# Mutational analysis of a minibinder against an actinomycete MSMEG_0570 family protein

Target sequence: MPETTFTVRWPDETVQHCYSPSLVVHDHLAVGAEYPVAEFLARAGTALTTASERVRAKYGMACTSAMAQLDDLTARAARYDPAAPVRVLGLEPPLPPSTPPGPALTQRPPGATP

Starting minibinder, 67 residues: SLIFRIAEAIAEYATRNMSDEELERFMDDLRRTSSRLFELGLIDEDDFFFDLIFFFKEFIFRIRRRR

Here is the predicted structure of the unmutated complex.
């Protein structure tokens, strides 16, 4: 399963490149979207936990890198107001061009206004 | 399994024979190459290449934590 790098800009303009062991993060974050810190942490935590479970199911081993990434994000998120914005700058790799859209929940990008 | 042993051996060899900067660049090159092959549809998400890269990077991470 391919890993995914998600790149975010924290409220203090710090840019962080984050690791996910699977593509599942594409189901939880959208490029160009801004989320409150609290919502970003919830979405990223769900994505990393789901990705870690897929790694465990496929390979039979814990994904220490995913858990370390989640611990890091949790610690960093505590530095900011939970309502302050986190901007998703990128998700790499993008999904393949022949891949149909995911579940209906992920078809509406969060970047639709305000 | 065999993929675990291969990846572990490569990771131990790489950590002994490459600087940390060289190793980071190598891992980034693997990520970019695999991402490109996946984007082009030349490999799918279950390709063995991704398994090897995952284990290689996970073993590097574990070796560094033991130091």
């Amino acid at each position: 399963m391919p890993e995914t790098t998600f790149t975010v800009r924290w409220p203090d303009e710090t840019v962080q490149h984050c690791y996910s062991p699977s593509l599942v993060v594409h189901d939880h974050l959208a490029v160009g979207a801004e989320y409150p810190v609290a919502e970003f942490l919830a979405r990223a935590g769900t994505a990393l936990t789901t990705a870690s479970e897929r790694v465990r199911a496929k390979y039979g081993m814990a994904c220490t890198s995913a858990m370390a990434q989640l611990d890091d994000l949790t610690a960093r998120a505590a530095r900011y107001d939970p309502a302050a914005p986190v901007r998703v700058l990128g998700l790499e790799p993008p999904l393949p061009p022949s891949t149909p859209p995911g579940p209906a929940l992920t078809q509406r990008p969060p970047g639709a206004t305000p | 399994s065999l993929i675990f042993r291969i990846a572990e051996a490569i990771a131990e060899y790489a950590t002994r024979n490459m600087s940390d900067e060289e190793l980071e660049r190598f891992m980034d090159d693997l990520r970019r190459t695999s991402s490109r092959l996946f984007e082009l549809g030349l490999i799918d998400e279950d390709d063995f290449f991704f398994d090897l890269i995952f284990f290689f990077k996970e073993f590097i991470f574990r070796i560094r934590r033991r130091r």

The site on the MSMEG_0570 family protein combined its N-terminus, a proline-rich loop at Pro93–Pro96, and a partly helical stretch from Val55 to Ala68. Binder helix 2 lay against the prolines, the following loop met the N-terminus, and helix 3 covered the helical stretch. All structures and changes in binding were predicted by computation, and none was confirmed by measurement. Each trial was compared with the working design, the best obtained up to that point.

## Trial 1: p.Phe38Leu and p.Glu45Asp

With p.Phe38Leu and p.Glu45Asp, predicted recognition of the target was poorer. Binder Phe38 had rested against target Pro2, Leu23, Pro93 and Pro96, while binder Glu45 touched target Pro2 and formed a backbone hydrogen bond with Met1. The variant could not be placed reliably. Both replacements were smaller and may have loosened the packing, but their effects were not separated.

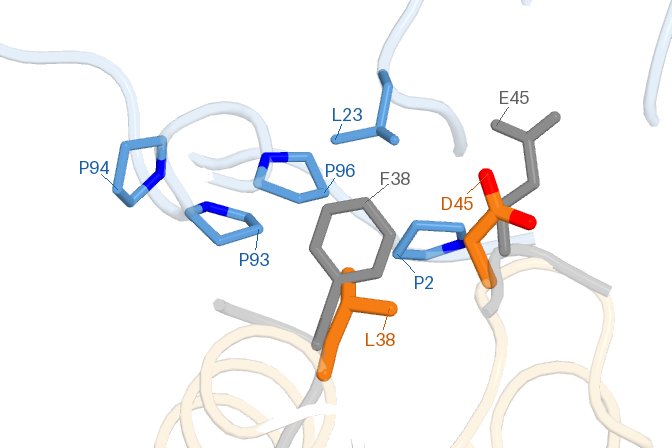
The p.Phe38Leu, p.Glu45Asp variant laid onto the earlier pose, with old side chains gray, new ones orange, and target Pro2, Leu23, Pro93, Pro94 and Pro96 blue. The close-ups each come from a single predicted structure, whose polar contacts are dashed; the text counts only contacts that most of the models share.

## Trial 2: p.Phe38Ala and p.Glu39Lys

The p.Phe38Ala, p.Glu39Lys variant was predicted to bind less tightly than the working design. Alanine removed the ring from helix 2, and lysine reversed the charge of a neighbour that had touched target Pro93 and Pro94. No dependable binding mode emerged, and either mutation could have been responsible.

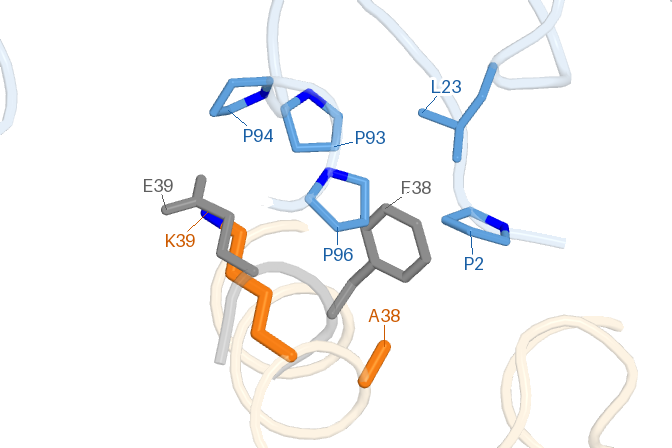
p.Phe38Ala and p.Glu39Lys beside target Pro2, Leu23, Pro93, Pro94 and Pro96.

## Trial 3: p.Arg31Ile

The p.Arg31Ile mutation left modelled binding about unchanged and was not retained. Isoleucine in helix 2 lay against target Glu3, as arginine had, and binder Phe54 gained contact with target Met61. A positive charge at position 31 therefore seemed dispensable.

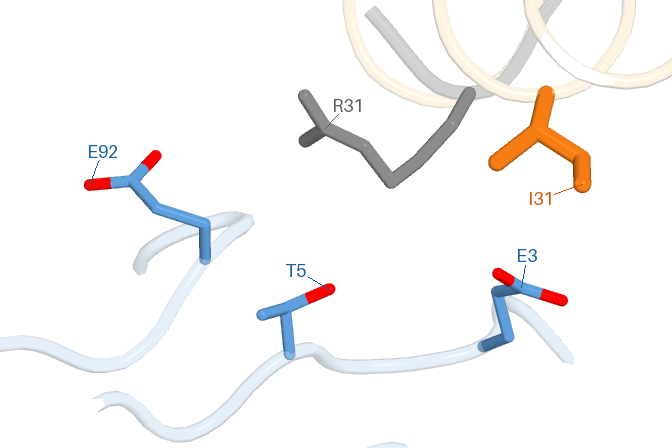
p.Arg31Ile with target Glu3, Thr5 and Glu92.

## Trial 4: p.Arg31His

The p.Arg31His mutation strengthened predicted binding and entered the working design. Histidine preserved the packing against target Glu3, added packing against Glu92, and hydrogen-bonded to Glu3, Thr5 and the Glu92 backbone. Its compact ring, able to donate and accept hydrogen bonds, apparently suited these polar strand residues.

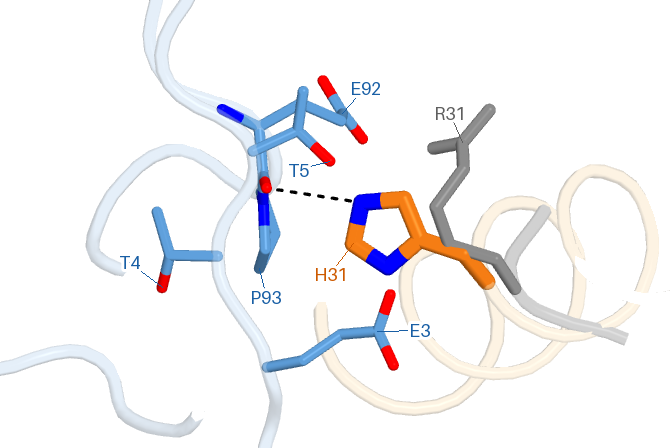
p.Arg31His among target Glu3, Thr4, Thr5, Glu92 and Pro93.

## Trial 5: p.Phe38His

In the p.Phe38His variant, computed recognition was much poorer, with no reliable placement. The target's Leu23 and prolines had offered phenylalanine a nonpolar surface, for which a smaller, more polar ring was probably a poor match.

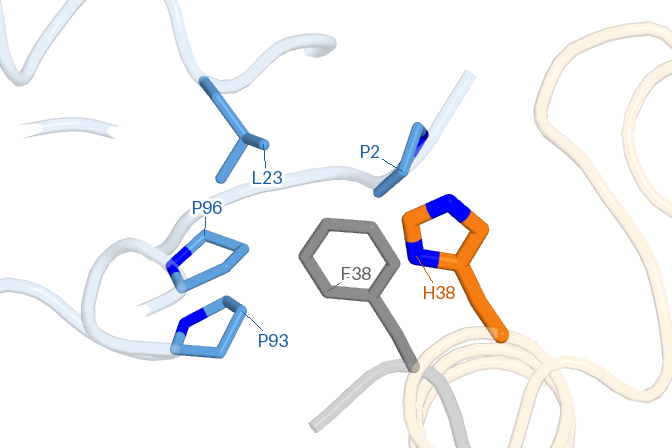
p.Phe38His with target Pro2, Leu23, Pro93 and Pro96.

## Trial 6: p.Glu58Thr and p.Phe61Asn

The p.Glu58Thr, p.Phe61Asn variant was expected to bind less tightly. In helix 3, Glu58 had hydrogen-bonded to the side chains and backbone of target Thr64 and Ser65, and binder Phe61 had covered those residues and Ala68. Threonine instead touched target Met61, while asparagine found no lasting partner.

Elsewhere, binder Glu45 gained contact with target Leu23, but binder Phe4 lost target Met61, and binder His31 lost its bonds to target Thr5 and Glu92. Releasing the target's Thr64 region plausibly caused the decline, although neither mutation was tested alone.

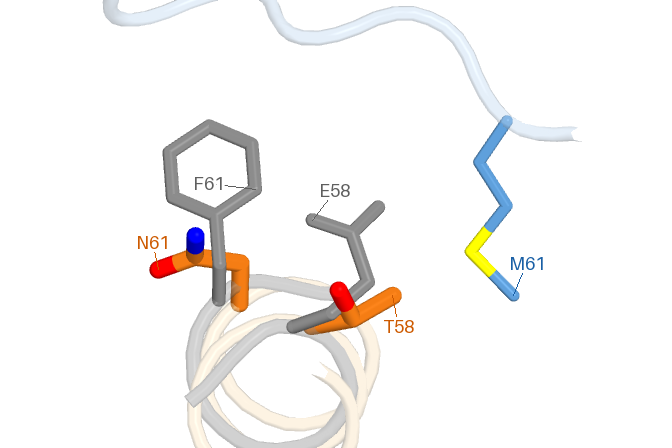
p.Glu58Thr and p.Phe61Asn near target Met61, with the old binder laid onto the new pose.

## Trial 7: p.His31Asn and p.Phe55Tyr

Together, p.His31Asn and p.Phe55Tyr greatly weakened predicted binding and left the complex uncertain. Asparagine may have failed to reach histidine's hydrogen-bond partners, while tyrosine added a hydroxyl where binder Phe55 had met target Tyr59 and Met61. The share of each was unresolved.

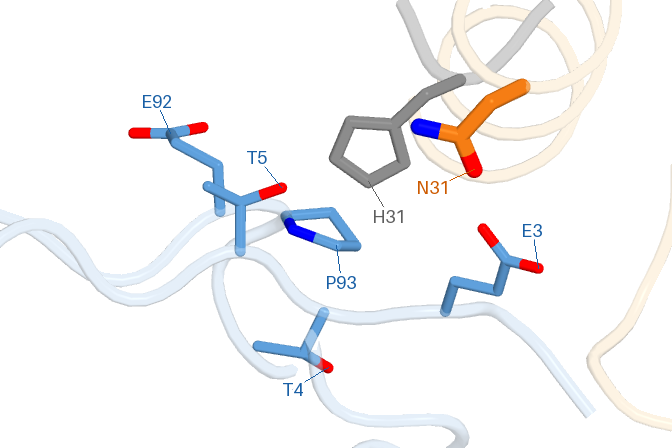
p.His31Asn with target Glu3, Thr5 and Glu92.

## Trial 8: p.Asp51Val

With p.Asp51Val, modelled recognition was far poorer, and no trustworthy arrangement was found. Asp51 in binder helix 3 had formed a salt bridge with target Lys58 and a hydrogen bond with Tyr59. Valine's side chain could supply neither, which likely explained the loss.

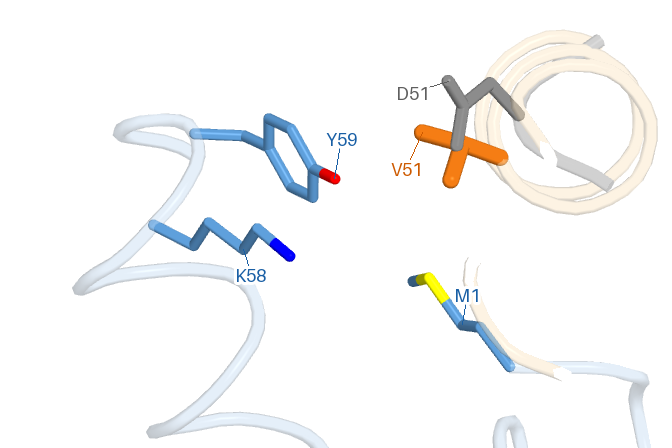
p.Asp51Val beside target Met1, Lys58 and Tyr59.

## Trial 9: p.Phe54His

The p.Phe54His variant was predicted to bind far less tightly and had no settled orientation. Phe54 in binder helix 3 had nestled among target Val55, Tyr59, Met61 and Cys63. Burying polar ring nitrogens in this hydrophobic patch was probably costly.

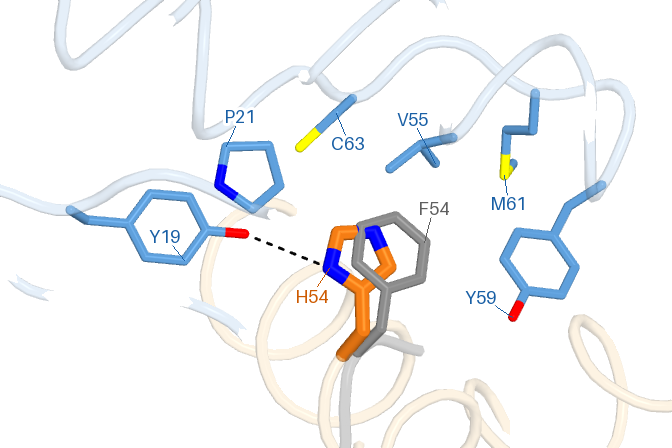
p.Phe54His among target Tyr19, Pro21, Val55, Tyr59, Met61 and Cys63.

## Trial 10: p.His31Leu

The p.His31Leu mutation sharply weakened computed binding, leaving no credible complex. Leucine could not reproduce histidine's hydrogen bonds to target Glu3, Thr5 and Glu92. However, the similarly nonpolar isoleucine had supported a defined interface, a difference the contacts did not explain.

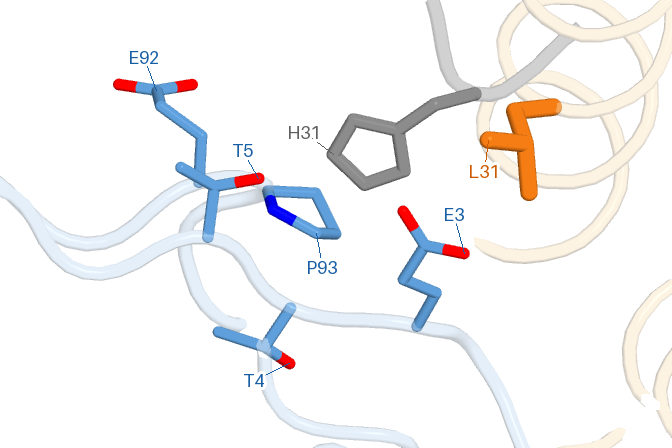
p.His31Leu near target Glu3, Thr5 and Glu92.

## Trial 11: p.His31Met

In the p.His31Met variant, predicted recognition was much poorer and placement was uncertain. Methionine's flexibility apparently did not compensate for losing histidine's polar contacts with the target strands.

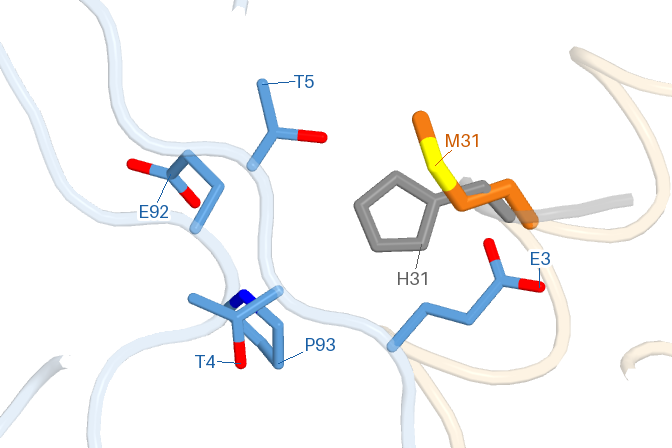
p.His31Met beside target Glu3, Thr5 and Glu92.

## Trial 12: p.His31Glu

The p.His31Glu variant was expected to bind far less tightly. It put a negative charge where histidine had linked target Glu3 and Glu92. Repulsion was a plausible cause, although no reliable structure was available to show it.

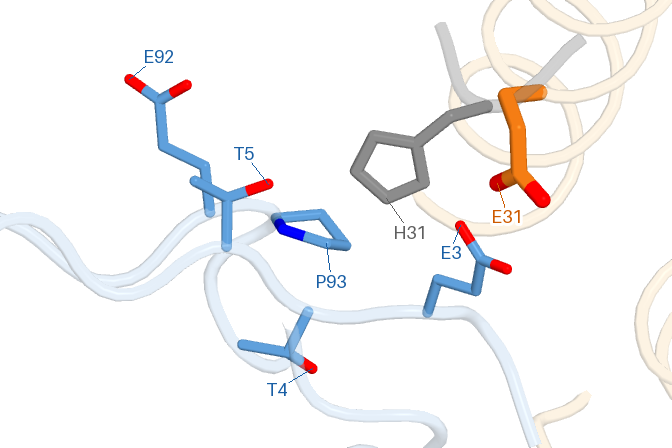
p.His31Glu with target Glu3, Thr5 and Glu92.

## Trial 13: p.Phe50Gln

The p.Phe50Gln mutation greatly weakened modelled binding, and the binder's position became doubtful. Phe50 in helix 3 had covered target Met1 and Pro2, whose nonpolar side chains presumably favored an aromatic face over an amide.

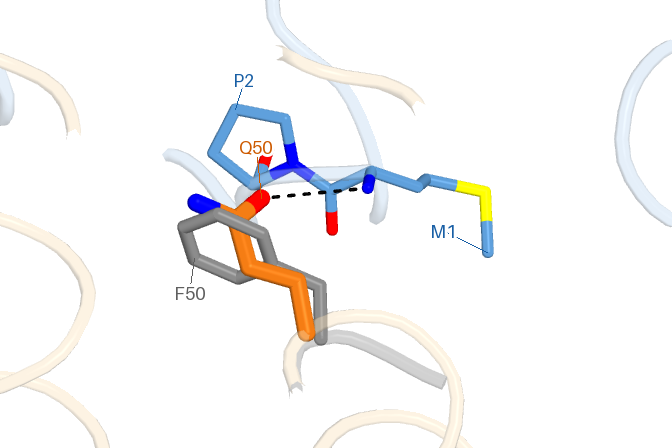
p.Phe50Gln beside target Met1 and Pro2.

## Trial 14: p.Glu45Tyr

With p.Glu45Tyr, computed recognition was far poorer, without a dependable binding mode. Tyrosine could in principle have kept the backbone hydrogen bond to target Met1, so the contacts offered no direct explanation. Its bulk may have disturbed the binder loop beside target Pro2.

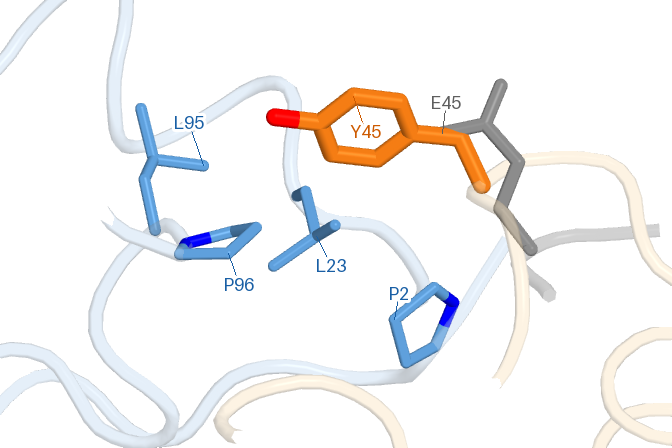
p.Glu45Tyr near target Pro2, Leu23, Leu95 and Pro96.

## Trial 15: p.Phe55Leu

The p.Phe55Leu variant was predicted to bind more tightly and became the working design. Leucine only grazed target Tyr59 and Met61, against which phenylalanine had packed, but binder Phe59 now reached target Met61. The smaller side chain may have let this part of helix 3 settle more favorably.

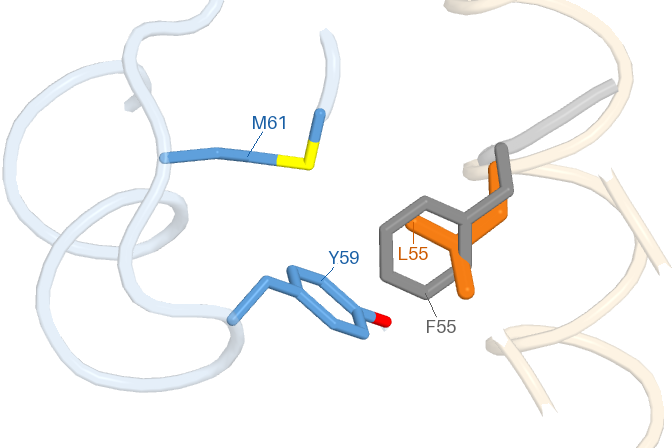
p.Phe55Leu with target Tyr59 and Met61.

## Trial 16: p.Phe48Glu and p.Arg66Ala

Together, p.Phe48Glu and p.Arg66Ala strengthened predicted binding, and both were retained. Neither helix 3 position made persistent contact with the target before or after, so the contacts did not explain the gain. An indirect effect through folding or net charge was possible, but could be assigned to neither mutation alone.

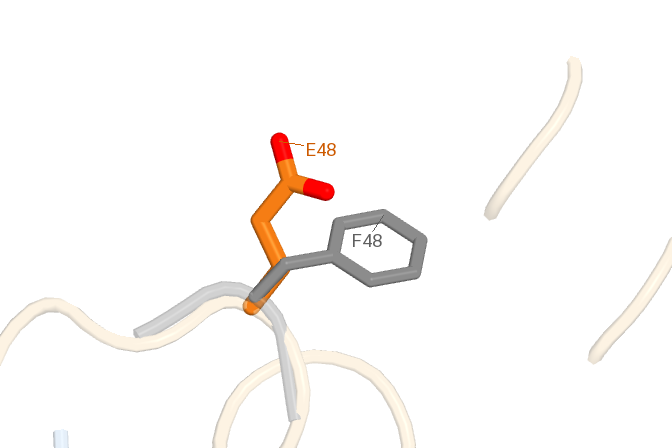
p.Phe48Glu, with no target residue near enough to be drawn.

## The design with p.Arg31His, p.Phe48Glu, p.Phe55Leu and p.Arg66Ala

The best design overall carried these four mutations and was predicted to bind far better than the starting minibinder.

Final sequence: SLIFRIAEAIAEYATRNMSDEELERFMDDLHRTSSRLFELGLIDEDDEFFDLIFLFKEFIFRIRRAR

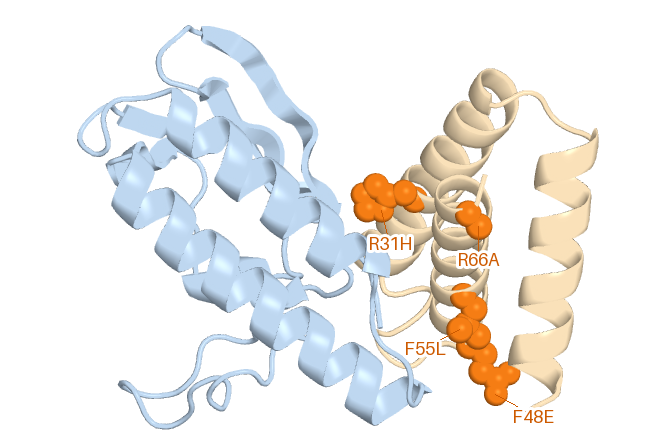
The whole final complex, with the target pale blue, the binder pale orange, and side chains differing from the start as orange spheres.

The predictions favored phenylalanine on the target's nonpolar patches: binder Phe38 against the prolines and Leu23, binder Phe50 against the N-terminus, and binder Phe54 against Val55, Tyr59 and Cys63. Around these they favored matched polar groups, with binder His31 hydrogen-bonding to target Thr5 and the Glu92 backbone, and binder Asp51 engaging target Lys58 and Tyr59. They also supported keeping Glu45 in the binder loop and, as a pair, binder Glu58 and Phe61 against target Thr64 and Ser65.

Leucine was preferred to phenylalanine at binder position 55, and Glu48 with Ala66 was favored away from the interface. The changes to avoid, according to the predictions, were polar replacements of the anchoring phenylalanines, valine at 51, tyrosine at 45, and leucine, methionine or glutamate at 31.